Substitutions in a nanobody against the nucleoid-associated protein H7X95_02860

The target is the nucleoid-associated protein H7X95_02860 from Myxococcia, or possibly one domain of it. All structures and binding effects here are computed rather than measured, and may be mistaken.

Target sequence: MEDPGDSRSLRDLVQTAQRIQSEVARIKDELSSKTAEGESGGGLVRCVVSGTGEVLEVCIDPTFPTFGPLENTANRKMLEDLIVGAVNVALARAQELAKQEISQVTGGLPMPPGMFGA

Starting nanobody (VHH): QVQLVESGGGLVQPGGSLRLSCAASGFGFRMLLAGWYRQAPGKQRELVARFNSDGNTGYADSVKGRFTISGDNAKNTVYLQMNSLKPEDTAVYYCNAFMRNLGIPGDYADYWGQGTQVTVSS

A model of the two together, with the target as the first chain:
Amino acid sequence: MEDPGDSRSLRDLVQTAQRIQSEVARIKDELSSKTAEGESGGGLVRCVVSGTGEVLEVCIDPTFPTFGPLENTANRKMLEDLIVGAVNVALARAQELAKQEISQVTGGLPMPPGMFGA
Amino acid sequence: QVQLVESGGGLVQPGGSLRLSCAASGFGFRMLLAGWYRQAPGKQRELVARFNSDGNTGYADSVKGRFTISGDNAKNTVYLQMNSLKPEDTAVYYCNAFMRNLGIPGDYADYWGQGTQVTVSS
């Protein structure tokens, strides 16, 4: 902010940030129609999430009861752990998908926090 | 990082036995569930046996009474004892292990070995 050119440079920065924000919003909207999957226990549990991280489906393989009934606490805990694992794998993949899409628009730069706070 | 290494495959006559081993290398993880899967040419991969850290086991109907899965927690190793082998048991056998990262809550990973060939033929 040291010469008359600073107000023009600030306007250019704001306009660039607005264009990037618009492109990121568009990509975010497109990501909601994409999916990522995670699985655990060799496919005993599968999870599908959207590209924006919404959990869409959790599927439990019908062969899981081969370990015995869910009334057994150890069997129930195993299923709970498998669900957590599959969900977390799916969410990690959705985050990678989103990073790849946003990176293409930003030219490889990460999305800065508060990038429009000027 | 965890690596799974299978061993013990080979050629055996019908009625024979083999013992497969799956050793997990690495530290900072707890094995929660391990299993053996197999895939014959032209077929989908199928479950053979599963074993959890509480000692619960599960078997495909086609192998019940002939195959036994077991584990050695001290060696981070899972075994599949295969007795009374039949030509139908010919396949690539894969180890799978589901593990929890002990240092990061909620961090789980599912690992597969590269496979070991079992051929039952006269």

Numbering runs sequentially along each chain, with no antibody scheme. The site on the target includes a strand and loop from Glu39 to Leu44, where Gly41 and Gly42 leave the backbone exposed. Nearby lie Thr63, Phe67 and a helical face bearing Ala74, Asn75, Met78, Asp81, Leu82, Val84 and Gly85. The binder meets this surface with all three CDR loops and with framework residues Tyr37 and Trp112.

The first variant changes the binder's Tyr108 to Leu and Asp110 to Asn, both in CDR3. Predicted binding is greatly diminished. Tyr108 hydrogen-bonds to the target's Asp81 and lies against Val84 and Gly85, while Asp110 hydrogen-bonds to the backbone of the target's Gly41 and Gly42. The variant has no dependable placement on the target. Leu lacks the ring and hydroxyl and Asn lacks the charge, and either loss could matter.

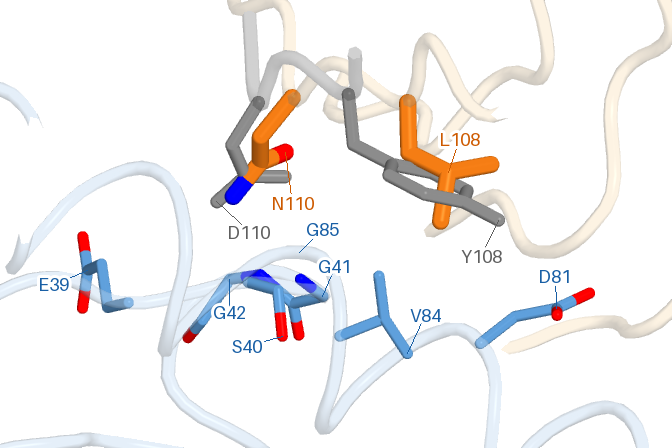
Tyr108 to Leu and Asp110 to Asn near target Gly41, Gly42, Asp81 and Val84, with old side chains gray, new ones orange and target residues blue. Only one of the repeated predictions is pictured each time, with dashes for its possible hydrogen bonds; the discussion ignores those that don't recur across predictions.

The binder with Gly58 to Ala and Phe98 to Gly is predicted to fall far below the best design so far, still the starting one. Gly58 in CDR2 only grazes the target's Thr66 and Phe67, but Phe98 in CDR3 rests on its Ser40, Asp81, Leu82 and Gly85, bridging strand and helix. No reliable pose emerges, plausibly because Gly leaves that space empty.

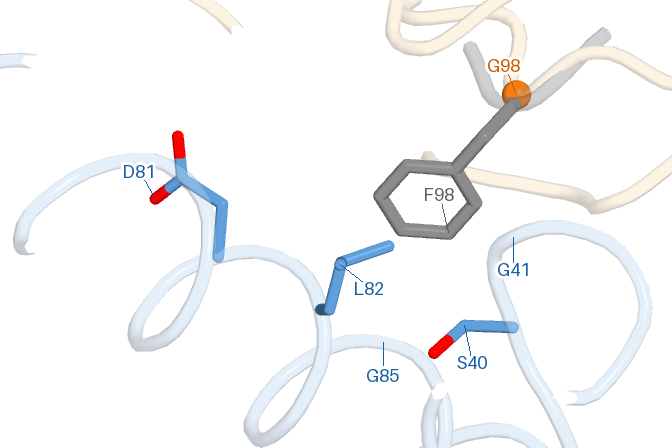
Phe98 to Gly, laid onto the earlier pose, with target Ser40, Asp81, Leu82 and Gly85.

The pair Leu32 to Asp and Phe98 to Arg, set against the best design so far, fares far worse in prediction. Leu32 in CDR1 normally touches the target's Met78 and Asp81. The binding mode becomes uncertain. Both substitutions put charge where nonpolar side chains sat, and Asp32 may also repel the target's Asp81.

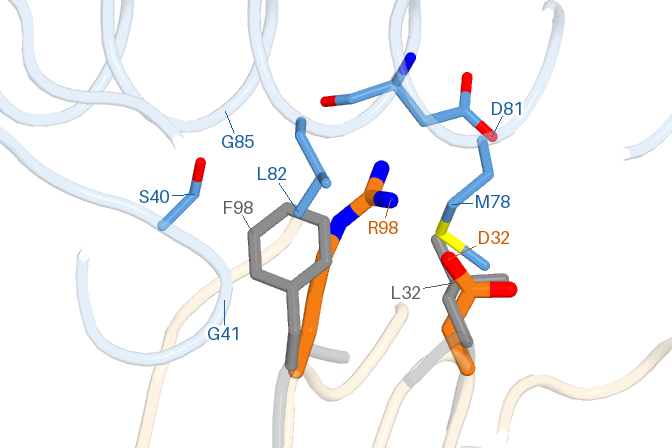
Phe98 to Arg and Leu32 to Asp, laid onto the earlier pose, near target Met78, Asp81 and Leu82.

Here Gly58 to Pro, Tyr108 to Thr and Asp110 to Phe are examined. Modelled binding drops sharply, and no clear complex forms. Thr is probably too short to cover the target helix as Tyr108 does, Phe cannot make Asp110's side-chain hydrogen bonds, and Pro may distort CDR2.

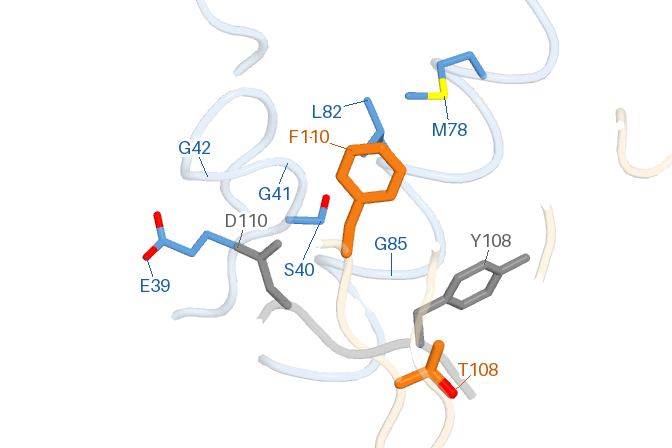
Asp110 to Phe and Tyr108 to Thr, with target Ser40, Gly41, Gly42 and Gly85.

A binder carrying Tyr108 to Ser and Asp110 to Ile is expected to underperform the best design so far by a wide margin. Its position on the target is unresolved. Ser keeps a hydroxyl but has neither the reach nor the flat surface of Tyr, and Ile offers the target's glycine loop no polar partner.

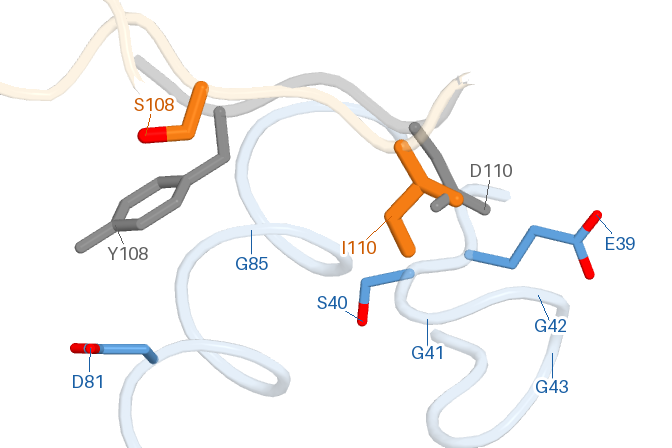
Asp110 to Ile and Tyr108 to Ser, laid onto the earlier pose, near target Gly41, Gly42 and Asp81.

The set Phe51 to Leu, Phe98 to Val and Asp110 to Ser stands far behind the best design so far in predicted binding. Phe51 in CDR2 merely brushes the target's Phe67, whereas the other two residues meet the target around Ser40. With no trustworthy pose to inspect, one reading is that the shorter side chains no longer reach that strand.

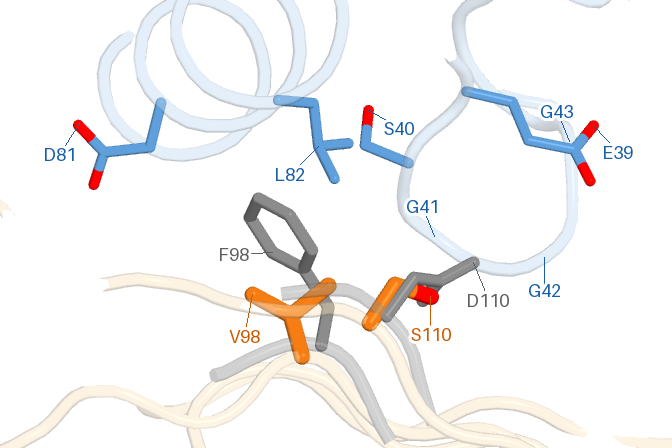
Phe98 to Val and Asp110 to Ser, laid onto the earlier pose, near target Ser40, Gly41 and Leu82.

Next, Leu33 to Arg and Tyr108 to Phe are examined. Computed binding is much weaker, with no settled pose. Leu33 in CDR1 sits among the target's Phe67, Met78 and Leu82, a greasy patch where burying a charge should be costly. Phe108 also gives up the hydroxyl that bonds to the target's Asp81, and this variant cannot separate the two effects.

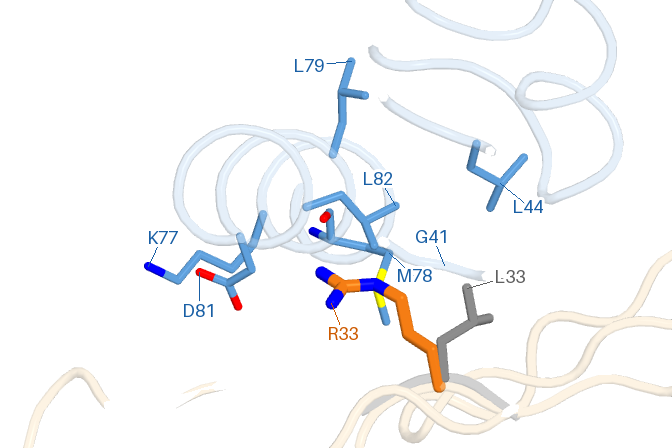
Leu33 to Arg, laid onto the earlier pose, with target Leu44, Met78 and Leu82.

The binder with Thr57 to Met and Phe98 to Leu is predicted to trail the best design so far heavily. Thr57 in CDR2 hardly meets the target's Thr66 and Phe67. Leu98 stays hydrophobic, yet the variant cannot be placed with confidence. If position 98 is responsible, it needs the size or flatness of a ring as well as nonpolar character.

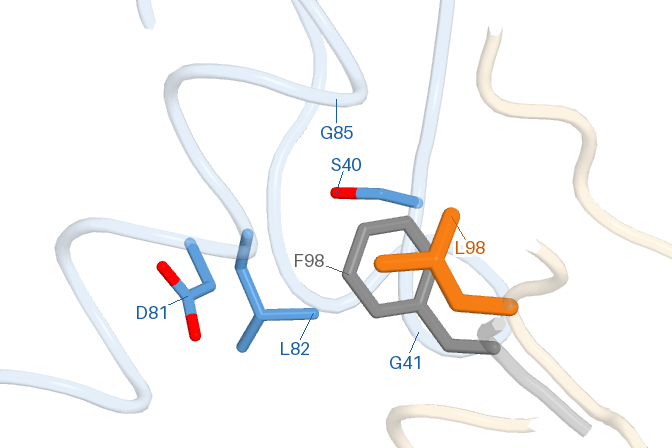
Phe98 to Leu, with target Ser40, Asp81, Leu82 and Gly85.

The pair Gly103 to Leu and Ala109 to Tyr roughly matches the best design so far in prediction, and is not kept. Neither CDR3 position holds a lasting target contact before or after, although the binder's Leu33 loses its packing on the target's Met78. Bulk that does not reach the target seems to add little.

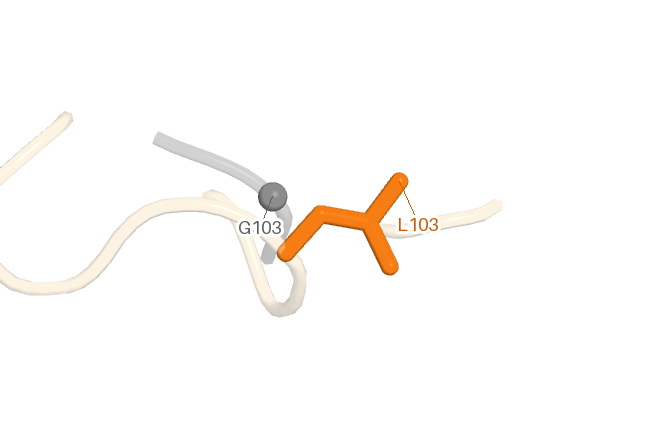
Gly103 to Leu, with no target residue close enough to be drawn.

Here Leu32 to Met, Asn52 to Ile and Phe98 to Gln are examined. Predicted binding is diminished, and the binder sits differently. Met32 loses Leu32's contacts with the target's Met78 and Asp81. Ile52 in CDR2 spreads over the target's Ala74, Lys77 and Met78, where Asn touched only Met78. Gln98 lies against the target's Gly85 and hydrogen-bonds to its backbone, but leaves Ser40, Asp81 and Leu82. The new contacts apparently do not repay the old.

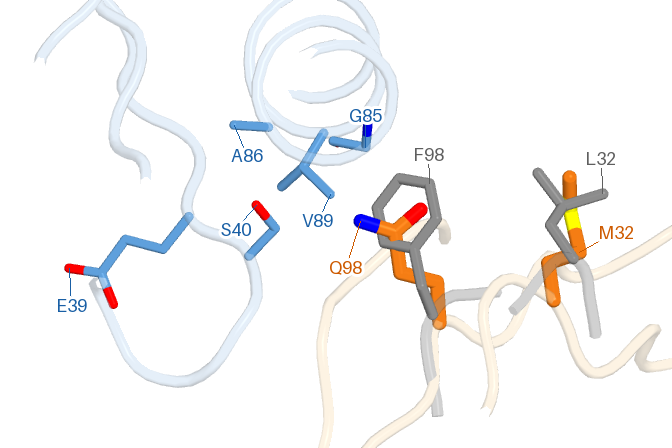
Phe98 to Gln and Leu32 to Met, with the old binder laid onto the new pose, near target Ser40, Gly85 and Val89.

A binder with Leu32 to Ile, Phe98 to Pro and Tyr108 to Ala is expected to bind far less well than the best design so far. All three original residues touch the target's Asp81, and the variant finds no convincing pose. Removing both aromatic rings likely strips much of the cover from the helix.

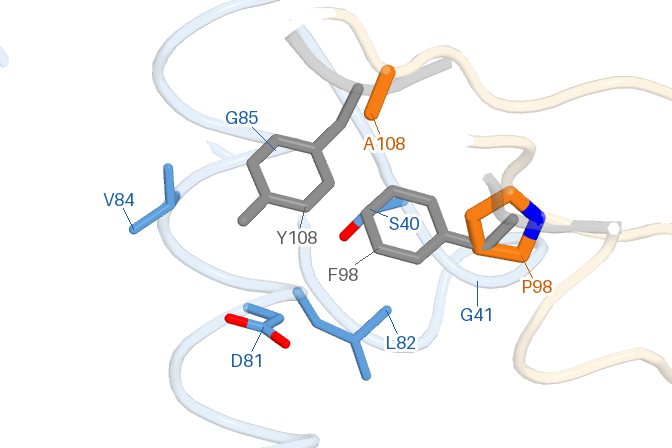
Phe98 to Pro and Tyr108 to Ala, laid onto the earlier pose, near target Asp81, Leu82 and Val84.

The pair Arg50 to Asp and Phe98 to Met falls well short of the best design so far in modelled binding, and its placement is doubtful. Arg50 in CDR2 lies along the target's Leu44 and Phe67 and hydrogen-bonds to Thr63. Asp is much shorter and oppositely charged, while flexible Met may be a poor stand-in for a rigid ring.

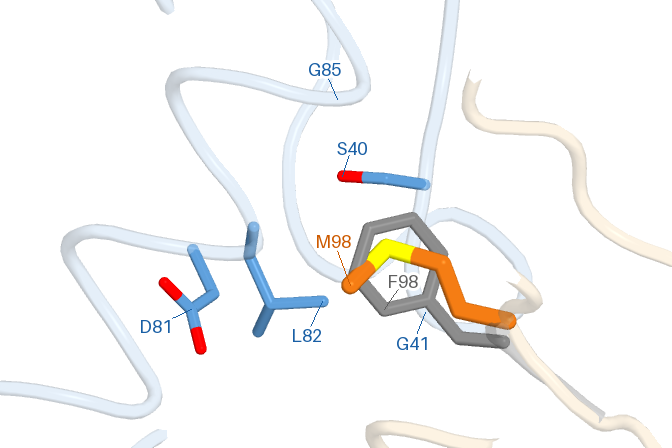
Phe98 to Met, with target Ser40, Asp81, Leu82 and Gly85.

Now Leu32 to Val, Phe98 to Gln and Asp110 to Leu are examined. Predicted binding is severely reduced. Unlike the earlier variant with Gln98, this one has no credible pose. Losing Asp110's hydrogen bonds to the target's glycine loop may be the difference, though positions 32 and 52 differ too.

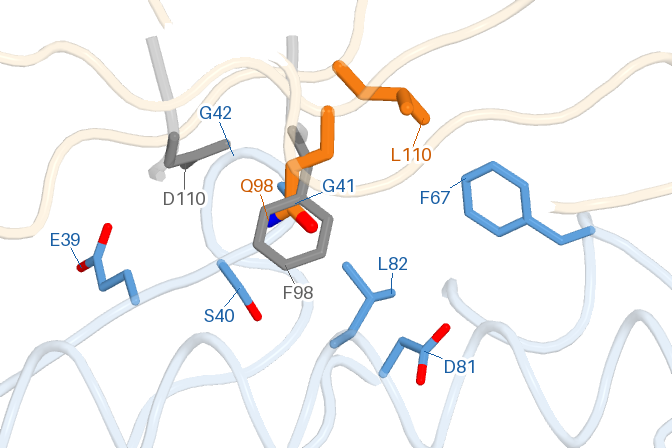
Phe98 to Gln and Asp110 to Leu, near target Ser40, Gly41, Gly42 and Leu82.

The binder with Asn52 to Lys and Phe98 to Ser is computed to lag far behind the best design so far, without a defined binding mode. Lys brings charge to a position beside the target's Met78, and small, polar Ser is unlikely to replace the ring's packing on Leu82.

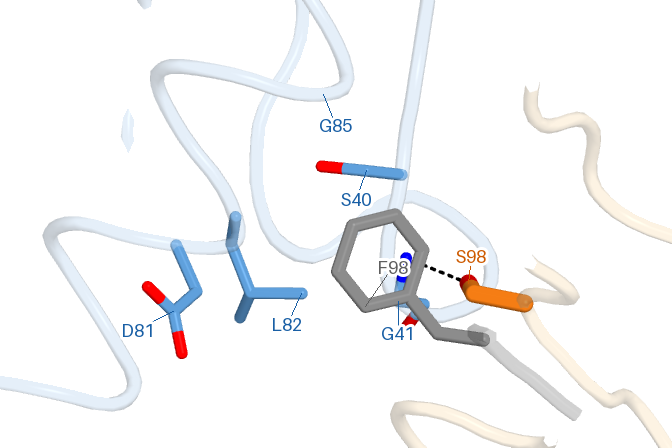
Phe98 to Ser, with target Ser40, Asp81, Leu82 and Gly85.

The set Leu33 to Pro, Arg50 to Lys and Gly58 to Glu does far worse in prediction than the best design so far. All three positions border the target's Phe67, and no firm pose remains. Pro may bend CDR1 away from the hydrophobic patch, Lys keeps the charge but not the flat guanidinium group, and Glu adds charged bulk.

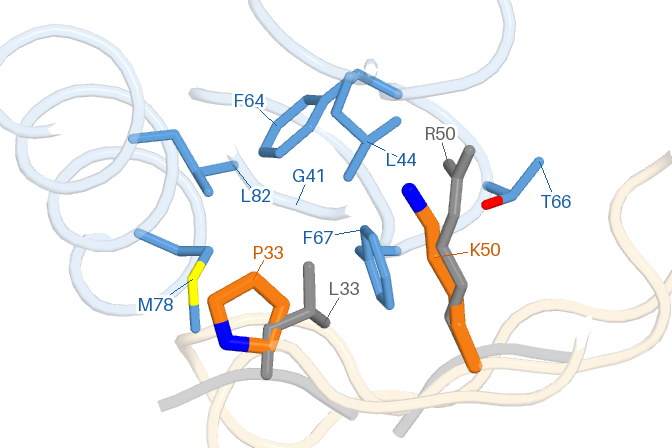
Leu33 to Pro and Arg50 to Lys, laid onto the earlier pose, near target Leu44, Phe67, Met78 and Leu82.

Here Thr57 to Asn and Gly106 to His are examined. Predicted binding is enhanced, and this becomes the best design so far. Asn57 only skims the target's Thr66. In CDR3, Gly106's backbone hydrogen bond to the target's Asn88 gives way to faint contact of His with Val84 and Asn88. The binder's Asn56 gains packing on the target's Phe67, while Leu32, Asn52 and Phe98 lose it on the target's Asp81, Met78 and Gly85, respectively. These contacts do not clearly explain the gain.

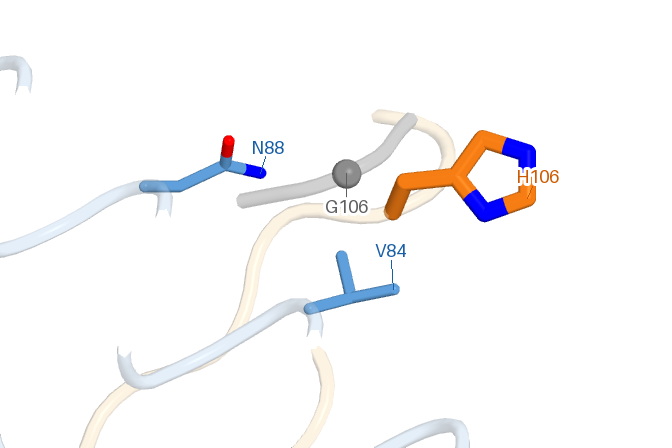
Gly106 to His, with target Val84 and Asn88.

The binder with Asp54 to Ala and Tyr108 to Phe is predicted to outbind the best design so far, and both are carried forward. Asp54 in CDR2 had only a light touch on the target's Ala74, and Ala makes no steady contact. Phe108 keeps the packing on the target's Asp81, Val84 and Gly85 without the hydrogen bond. The binder's Leu33 loses the target's Phe67 and Met78, and Asn52 loses Phe67, so contacts again leave the gain unexplained. The hydroxyl at 108 does appear dispensable, which points to Arg33 as the likelier problem in the earlier variant with Phe108.

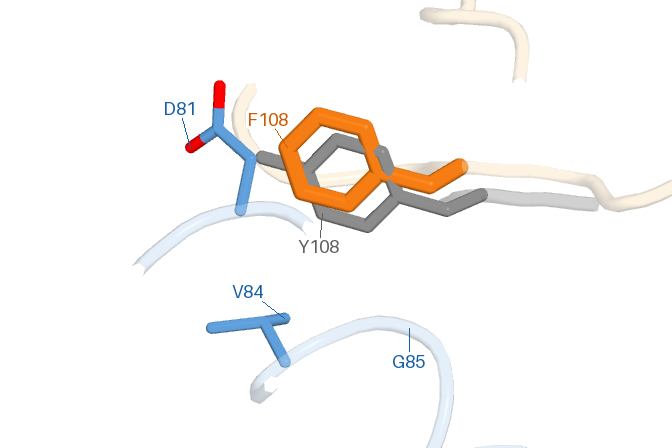
Tyr108 to Phe, with target Asp81, Val84 and Gly85.

The set Asn52 to Ser, Asn57 to Tyr and Phe108 to Tyr outperforms the best design so far in prediction and takes its place. Ser52 packs against the target's Phe67, which Asn had only grazed, and Tyr57 now brushes the same ring. Tyr108 regains its hydrogen bond to the target's Asp81 and still covers Val84, though not Gly85. The binder's Leu33 gains the target's Gly41 and Phe67, while Asn96 stops packing on Gly42. A closer fit around Phe67 and the restored bond may both contribute.

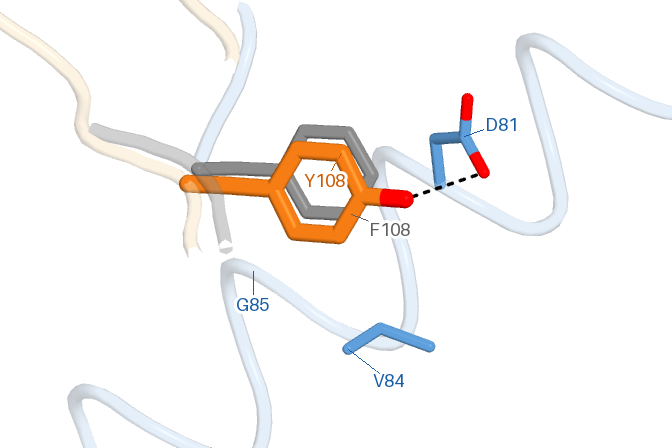
Phe108 to Tyr, with target Asp81, Val84 and Gly85.

Here Asn56 to Gln and Gly58 to Val are examined. Modelled binding is diminished, and neither is kept. Gln56 still packs on the target's Phe67, but hydrogen-bonds to that residue's backbone instead of to Asn75. Val58 grazes the target's Thr66 where Gly grazed Phe67. The shorter amide may suit Asn75 better, although Val could also strain CDR2.

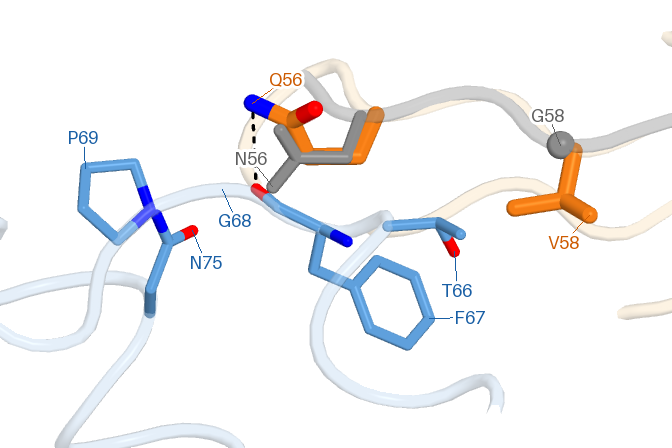
Asn56 to Gln and Gly58 to Val, near target Thr66, Phe67 and Asn75.

The best design overall carries Asn52 to Ser, Asp54 to Ala, Thr57 to Tyr and Gly106 to His, with Tyr108 back as it began. It is predicted to bind far better than the starting nanobody, through a confidently modelled interface in which Ala54 now rests on the target's Ala74.

Final sequence: QVQLVESGGGLVQPGGSLRLSCAASGFGFRMLLAGWYRQAPGKQRELVARFSSAGNYGYADSVKGRFTISGDNAKNTVYLQMNSLKPEDTAVYYCNAFMRNLGIPHDYADYWGQGTQVTVSS

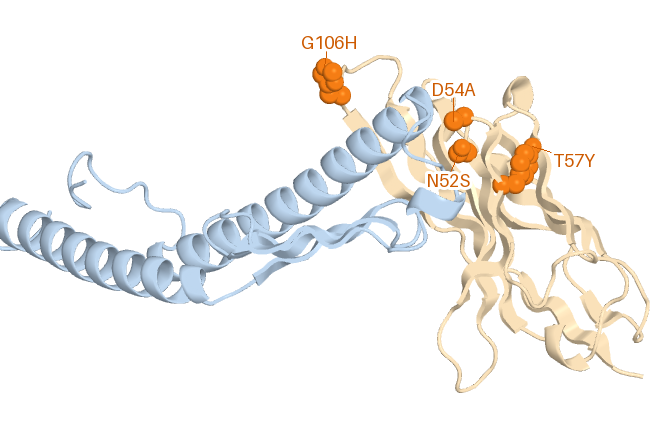
The whole final complex, with the target pale blue, the binder pale orange and side chains that differ from the start as orange spheres.

The predictions favor a binder that holds the target's helix and glycine loop together. That means Phe at binder position 98, between the target's Ser40, Asp81 and Leu82, and an aromatic ring at 108, over Asp81 and Val84, with either Tyr or Phe serving. The exposed backbone of the target's Gly41 and Gly42 takes hydrogen bonds from the binder's Tyr37, Asn96 and Asp110, with Trp112 packed alongside. The target's hydrophobic Leu44, Phe67, Met78 and Leu82 are met by the binder's Leu32, Leu33 and long Arg50, helped by a small Ser52 and by Asn56, which also bonds to the target's Asn75.

The predictions disfavor nonaromatic residues at 98 or 108, replacement of Asp110 or Arg50, and charge at 32 or 33. The gains come with changes around the rim, at 52, 54, 57 and 106, while the central side chains keep their character. Because every variant combines substitutions, these preferences are inferred from patterns, and no single substitution can claim an outcome.